The target is a DUF3263 domain-containing protein from Microbacteriaceae: MGEAERAGADGTPVGPAPATGLSDRDRAVLDFEARGWKHAGAKEQAIRSQFGLSAARYYQLLGRVIESPAALVHDPMLVRRLQRVRADRLEARTERLRPPR

The starting design is an 85-residue minibinder: GPPPVTQAQFDAVFDRAARKMRRKFDRRARRAAAAGATRDDAEAFEQEWQMKEQLLAQEINELVDAGKSLEEVQEGALEIVDELV

The site is mostly helical. On the target, Ala55, Ala56, Arg57, Tyr59 and Gln60 form one stretch, while nonpolar Leu82 and Val85 lead into a positively charged run of Arg86, Arg89, Arg93 and Arg96. The binder meets them with three helices, chiefly the second. All structures and binding effects here are computed, not measured.

## Variant 1: position 7

Should lysine in place of the binder's Gln7 be avoided?

Result: Yes, predicted binding drops sharply. Gln7, on the first helix, lies against target Arg57 and hydrogen-bonds to it. With lysine, no reliable complex emerges, perhaps because its positive charge repels the arginine. The starting design remains the running best.

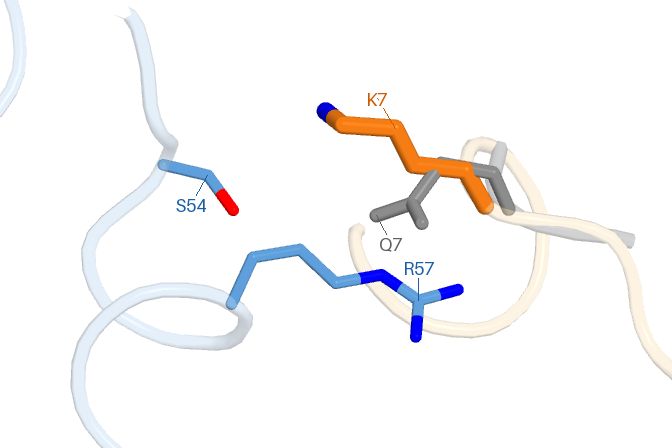
Lysine in place of Gln7, overlaid on the earlier pose, with the old side chain gray, the new one orange, and target Ser54 and Arg57 blue. These views use one predicted model apiece and draw its polar contacts as dashes; only those that persist from model to model count as bonds in the text.

## Variant 2: position 59

Is predicted binding preserved, improved or reduced with tyrosine in place of the binder's Glu59?

Result: Greatly reduced. Glu59, on the second helix, rests against target Arg89 and forms salt bridges with it and Arg93. The tyrosine variant cannot be placed with confidence, plausibly because a neutral ring cannot replace that charge pairing.

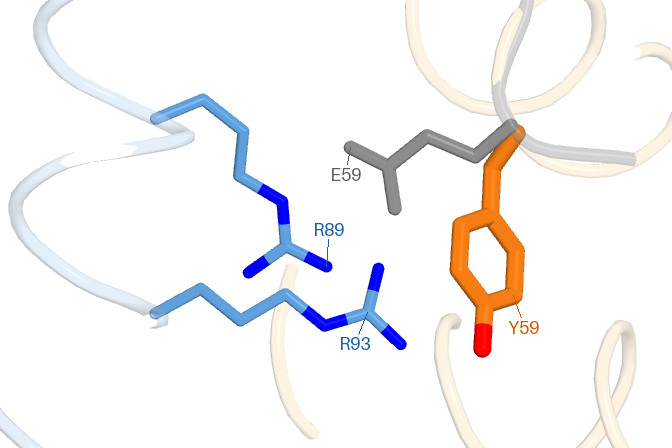
Tyrosine in place of Glu59, overlaid on the earlier pose beside target Arg89 and Arg93.

## Variant 3: position 84

Is serine in place of the binder's Leu84 bad news for binding?

Result: Yes, predicted binding suffers. Leu84, on the third helix, leans against target Arg89, which the small, polar serine hardly reaches. Binder Gln50 also loses its hydrogen bond to target Lys43, and binder Met51 its contact with target Leu82. Leucine's bulk may help seat the wider interface.

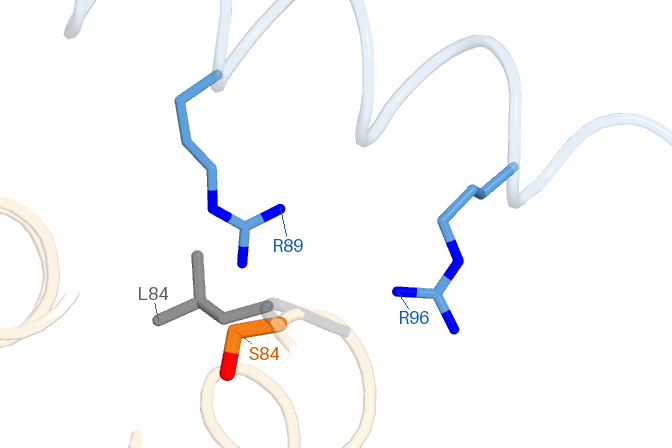
Serine in place of Leu84, with target Arg89 and Arg96.

## Variant 4: position 59

How does isoleucine in place of the binder's Glu59 compare with the running best in predicted affinity?

Result: It falls far short. Nonpolar isoleucine cannot form glutamate's salt bridges to target Arg89 and Arg93, and no dependable pose results. Since it differs from tyrosine in shape, the missing charge is the likely common cause.

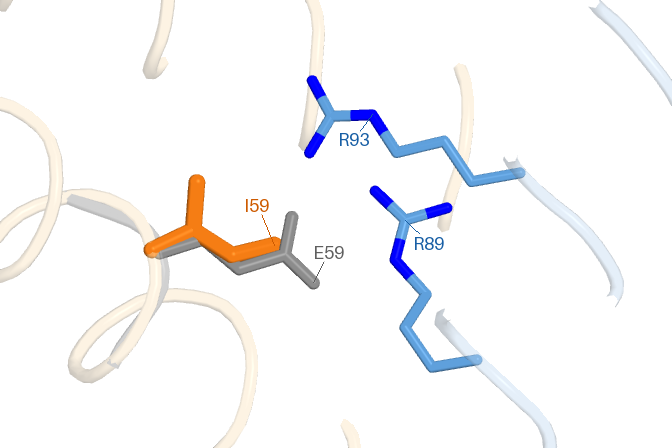
Isoleucine in place of Glu59, overlaid on the earlier pose beside target Arg89 and Arg93.

## Variant 5: position 10

Is isoleucine in place of the binder's Phe10 predicted to make a better binder?

Result: No, a far worse one. The first helix's Phe10 covers target Ala56 and Gln60, whereas the variant's placement is uncertain. The smaller, branched side chain may supply too little surface to steady this design.

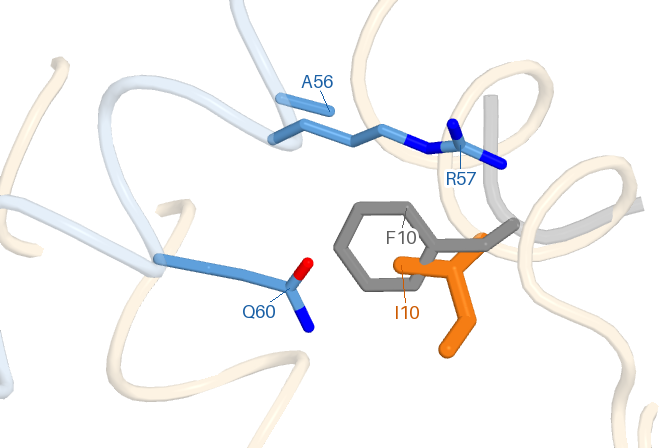
Isoleucine in place of Phe10, with target Ala56, Arg57 and Gln60.

## Variant 6: position 84

Should tryptophan in place of the binder's Leu84 be avoided?

Result: Yes, predicted binding falls steeply. Leucine fits against target Arg89, but tryptophan yields no trustworthy arrangement. Taken with serine, this suggests a need for moderate size: enough to reach the arginine without crowding it.

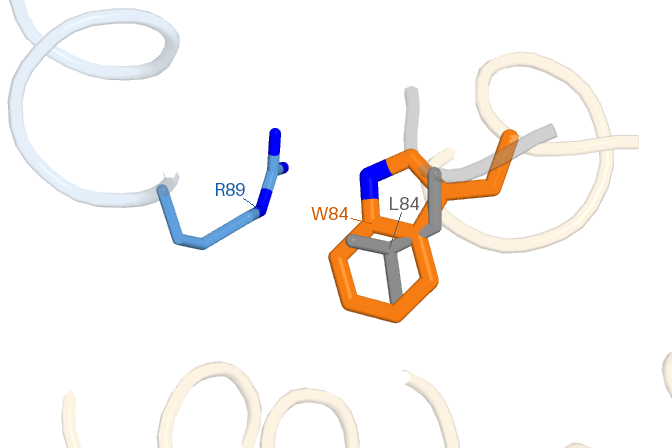
Tryptophan in place of Leu84, with target Arg89.

## Variant 7: position 83

Does histidine in place of the binder's Glu83 preserve, improve or reduce predicted binding?

Result: It reduces it greatly. From the third helix, Glu83 forms salt bridges with target Arg89 and Arg96 and lies along the latter. Histidine is mostly uncharged at neutral pH, which may explain why the variant finds no convincing fit.

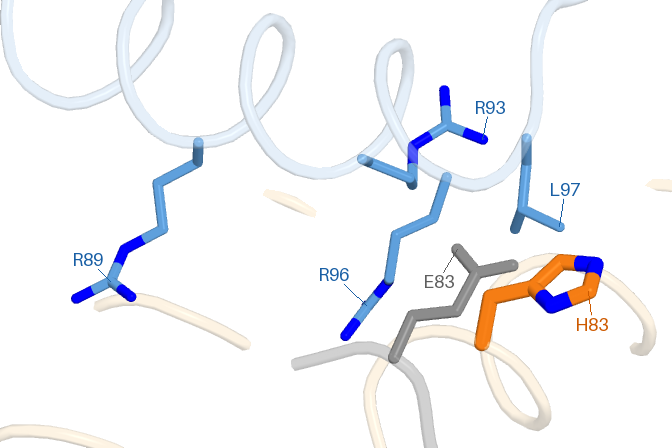
Histidine in place of Glu83, with target Arg89, Arg93 and Arg96.

## Variant 8: position 61

Is glutamine in place of the binder's Asn61 bad news for binding?

Result: No, predicted binding rises greatly, and this variant becomes the running best. Both amides hydrogen-bond from the second helix to target Gln60, though only asparagine also presses against it. Binder Glu46 gains a hydrogen bond to the backbone of target Ala40, while binder Phe10 and Glu83 lose their packing against target Ala56 and Arg96, respectively. Glutamine's extra carbon may let the helix settle more comfortably, but the contacts do not explain so large a gain.

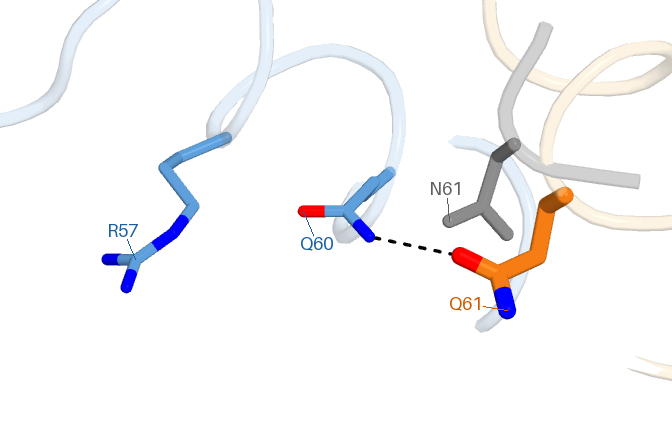
Glutamine in place of Asn61, with target Arg57 and Gln60.

## Variant 9: position 54

How does phenylalanine in place of the binder's Gln54 compare with the running best in predicted affinity?

Result: It outperforms it and is carried forward alongside Gln61. Gln54, on the second helix, contacts only target Tyr59. Phenylalanine keeps that contact and reaches target Leu62, Leu82 and Arg86, probably filling a largely nonpolar hollow better than a polar amide can. Binder Phe10 regains target Ala56, and binder Gln58 hydrogen-bonds to the backbone of target Tyr59, although binder Glu62 loses its salt bridge to target Arg86.

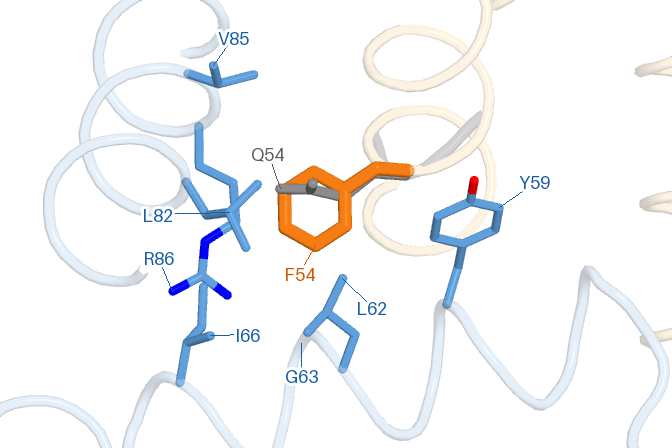
Phenylalanine in place of Gln54, with target Tyr59, Leu62, Leu82 and Arg86.

## Variant 10: position 50

Is methionine in place of the binder's Gln50 predicted to make a better binder?

Result: No, a comparable one, so Gln50 stays. This second-helix glutamine hydrogen-bonds to target Lys43 and the backbone of target Trp37. Methionine instead lies along the target from Trp37 through Ala40 and against Lys43. Binder Phe14 loses target Ala55, and binder Glu53 its hydrogen bond to target Tyr59. Broader packing seems to offset these losses.

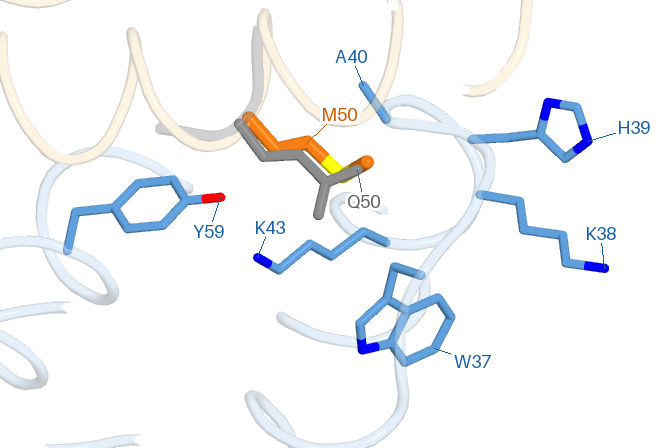
Methionine in place of Gln50, with target Trp37, Lys38, His39, Ala40 and Lys43.

## Variant 11: position 61

Should tyrosine in place of the binder's Gln61 be avoided?

Result: Yes, predicted binding drops. Tyrosine touches target Gln60 without glutamine's hydrogen bond, and binder Gln58 no longer rests against target Arg86. Asparagine makes a hydrogen bond here too, so glutamine's advantage probably combines an amide with suitable reach.

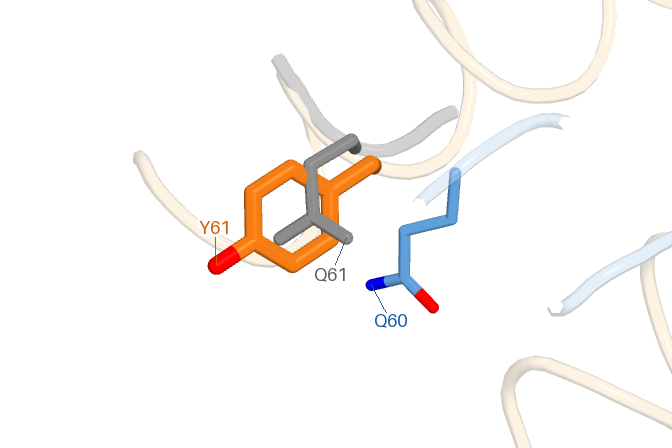
Tyrosine in place of Gln61, with target Gln60.

## Variant 12: position 10

Is predicted binding preserved, improved or reduced with tyrosine in place of the binder's Phe10?

Result: Preserved, and the running best is unchanged. The ring stays against target Gln60 but leaves target Ala56. New contacts, from binder Asp11 to target Arg57 and binder Phe54 to target Ile66, may compensate.

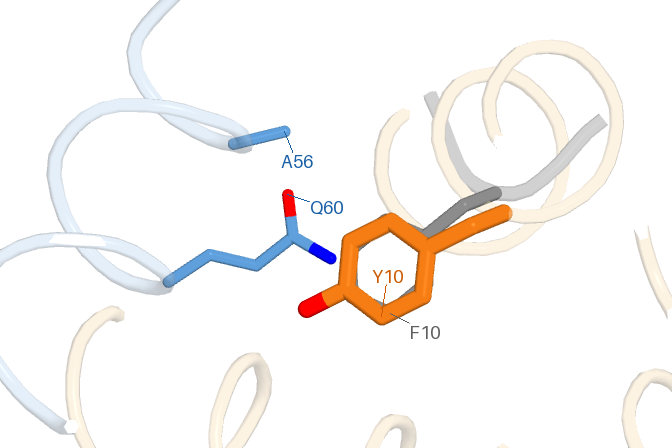
Tyrosine in place of Phe10, with target Ala56 and Gln60.

## Variant 13: position 53

Is glutamine in place of the binder's Glu53 bad news for binding?

Result: No, the swap is predicted to be neutral and is not kept. Glu53, on the second helix, hydrogen-bonds to target Tyr59 but sits near the like charge of target Glu44. Glutamine bonds to Glu44 instead, still touching the tyrosine. Binder Glu43 gains a salt bridge to target Lys38, and binder Trp49 meets target Ala40. Relieving the apparent repulsion brings no clear benefit.

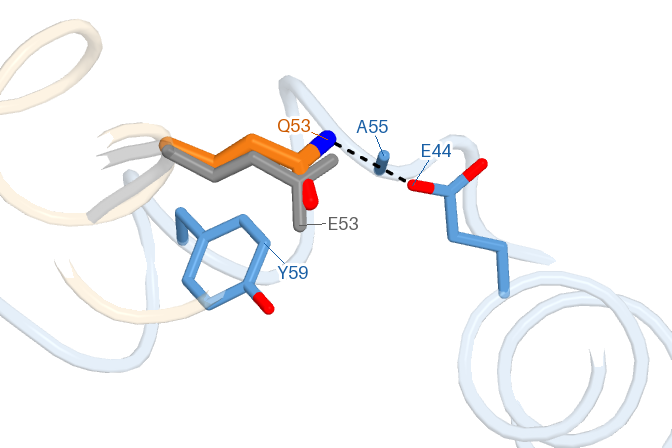
Glutamine in place of Glu53, with target Glu44 and Tyr59.

## Variant 14: position 10

How does isoleucine in place of the binder's Phe10 compare with the present running best in predicted affinity?

Result: It matches it closely, and Phe10 stays. Isoleucine loses target Ala56 and only grazes target Gln60. Among other shifts, binder Ala57 trades target Tyr59 for Ala56, and binder Gln61 settles against target Gln60, while binder Gln7 and Gln58 lose hydrogen bonds. The same swap is very costly in the starting design, so an interface with Phe54 and Gln61 appears less dependent on this ring.

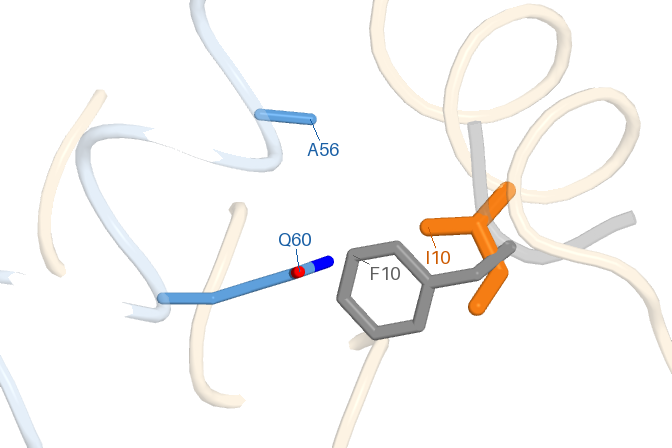
Isoleucine in place of Phe10, with target Ala56 and Gln60.

## Variant 15: position 51

Is tyrosine in place of the binder's Met51 predicted to make a better binder?

Result: No, a comparable one, so Met51 stays. From the second helix, either residue covers target Leu82 and Val85. Tyrosine also touches and hydrogen-bonds to target Arg81, while binder Glu43 pairs with target Lys38 and binder Phe54 reaches target Ile66. Why these additions bring no gain is unclear.

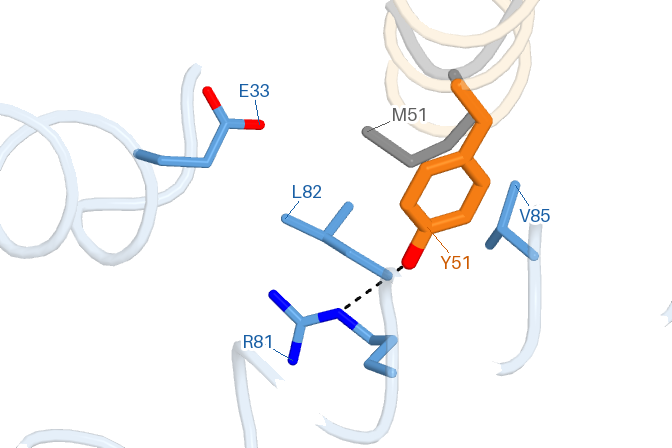
Tyrosine in place of Met51, with target Arg81, Leu82 and Val85.

## Variant 16: position 59

Should aspartate in place of the binder's Glu59 be avoided?

Result: Not necessarily; it is predicted to be neutral, though it is not kept. The shorter acid retains the salt bridge to target Arg89 but merely touches Arg93. Binder Phe54 and Leu55 lose contact with target Arg86, and binder Glu62 its bridge to target Arg93. Keeping the charge may be what counts, although tyrosine and isoleucine are tested only in the starting design.

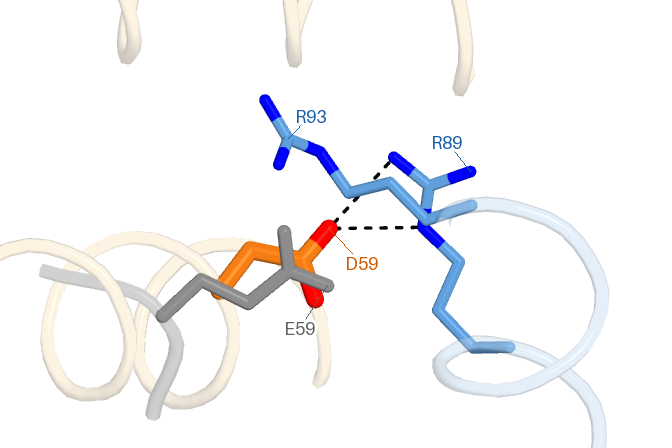
Aspartate in place of Glu59, with target Arg89 and Arg93.

## Variant 17: position 62

Does arginine in place of the binder's Glu62 preserve, improve or reduce predicted binding?

Result: It preserves it, and Glu62 stays. This second-helix position exchanges a salt bridge with target Arg93 for contact with target Leu90. Tolerance of a reversed charge suggests that the bridge contributes little, or that the new packing replaces it.

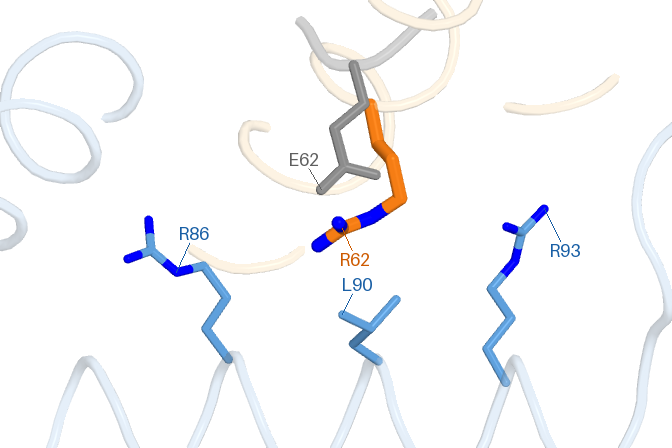
Arginine in place of Glu62, with target Arg86, Leu90 and Arg93.

## Variant 18: position 53

Is asparagine in place of the binder's Glu53 bad news for binding?

Result: No, predicted binding holds steady, and the swap is not kept. Asparagine still touches target Tyr59, shedding both the hydrogen bond to it and the like charge near target Glu44. Binder Glu43 again pairs with target Lys38. As with glutamine, gains and losses may cancel.

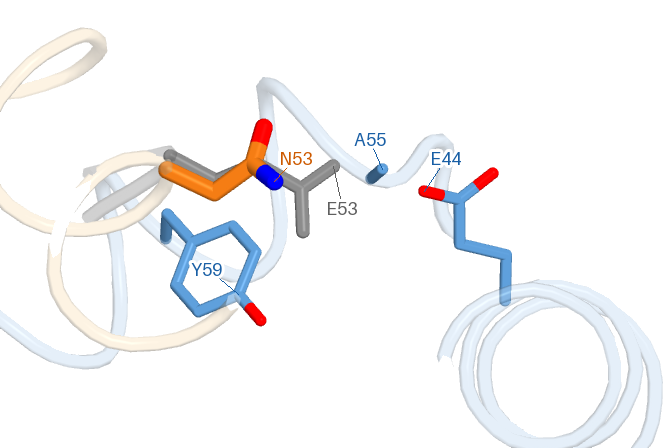
Asparagine in place of Glu53, with target Glu44 and Tyr59.

## Variant 19: position 51

How does isoleucine in place of the binder's Met51 compare with the running best in predicted affinity?

Result: It comes out about level, so Met51 stays. Isoleucine keeps target Val85 but loses Leu82, while binder Asp11 meets target Arg57 and binder Phe54 meets target Ile66. Covering Val85, as methionine and tyrosine also do, may be enough here.

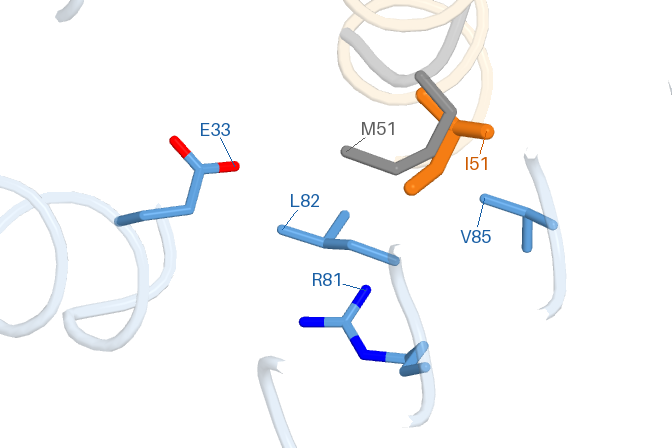
Isoleucine in place of Met51, with target Leu82 and Val85.

## The overall best and what the target wants

The overall best carries glutamine in place of Asn61 and phenylalanine in place of Gln54, and is predicted to bind far better than the start.

Its sequence is: GPPPVTQAQFDAVFDRAARKMRRKFDRRARRAAAAGATRDDAEAFEQEWQMKEFLLAQEIQELVDAGKSLEEVQEGALEIVDELV

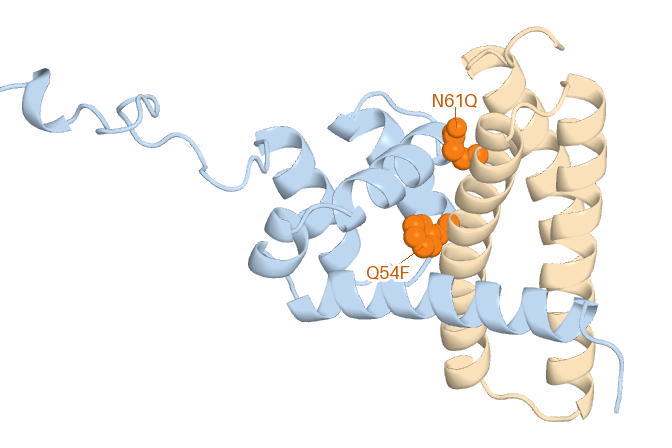
The final complex, with the target pale blue, the binder pale orange, and the changed side chains, Phe54 and Gln61, as orange spheres.

The predictions favor an interface centered on the binder's second helix, with phenylalanine at 54 among target Tyr59, Leu62, Leu82 and Arg86, and glutamine at 61 hydrogen-bonding to target Gln60. Around target Arg89, they favor acids at binder positions 59 and 83 and a medium-sized nonpolar residue, leucine, at 84. On the first helix, they prefer glutamine to lysine at 7, while the ring at 10 matters in the starting design but is replaceable once Phe54 and Gln61 are present.

Binder positions 50, 51, 53 and 62 tolerate the swaps tried, and added contacts there bring no clear predicted gain. The predictions argue against lysine facing target Arg57, uncharged replacements at binder positions 59 and 83, very small or very large side chains at 84, and asparagine or tyrosine at 61.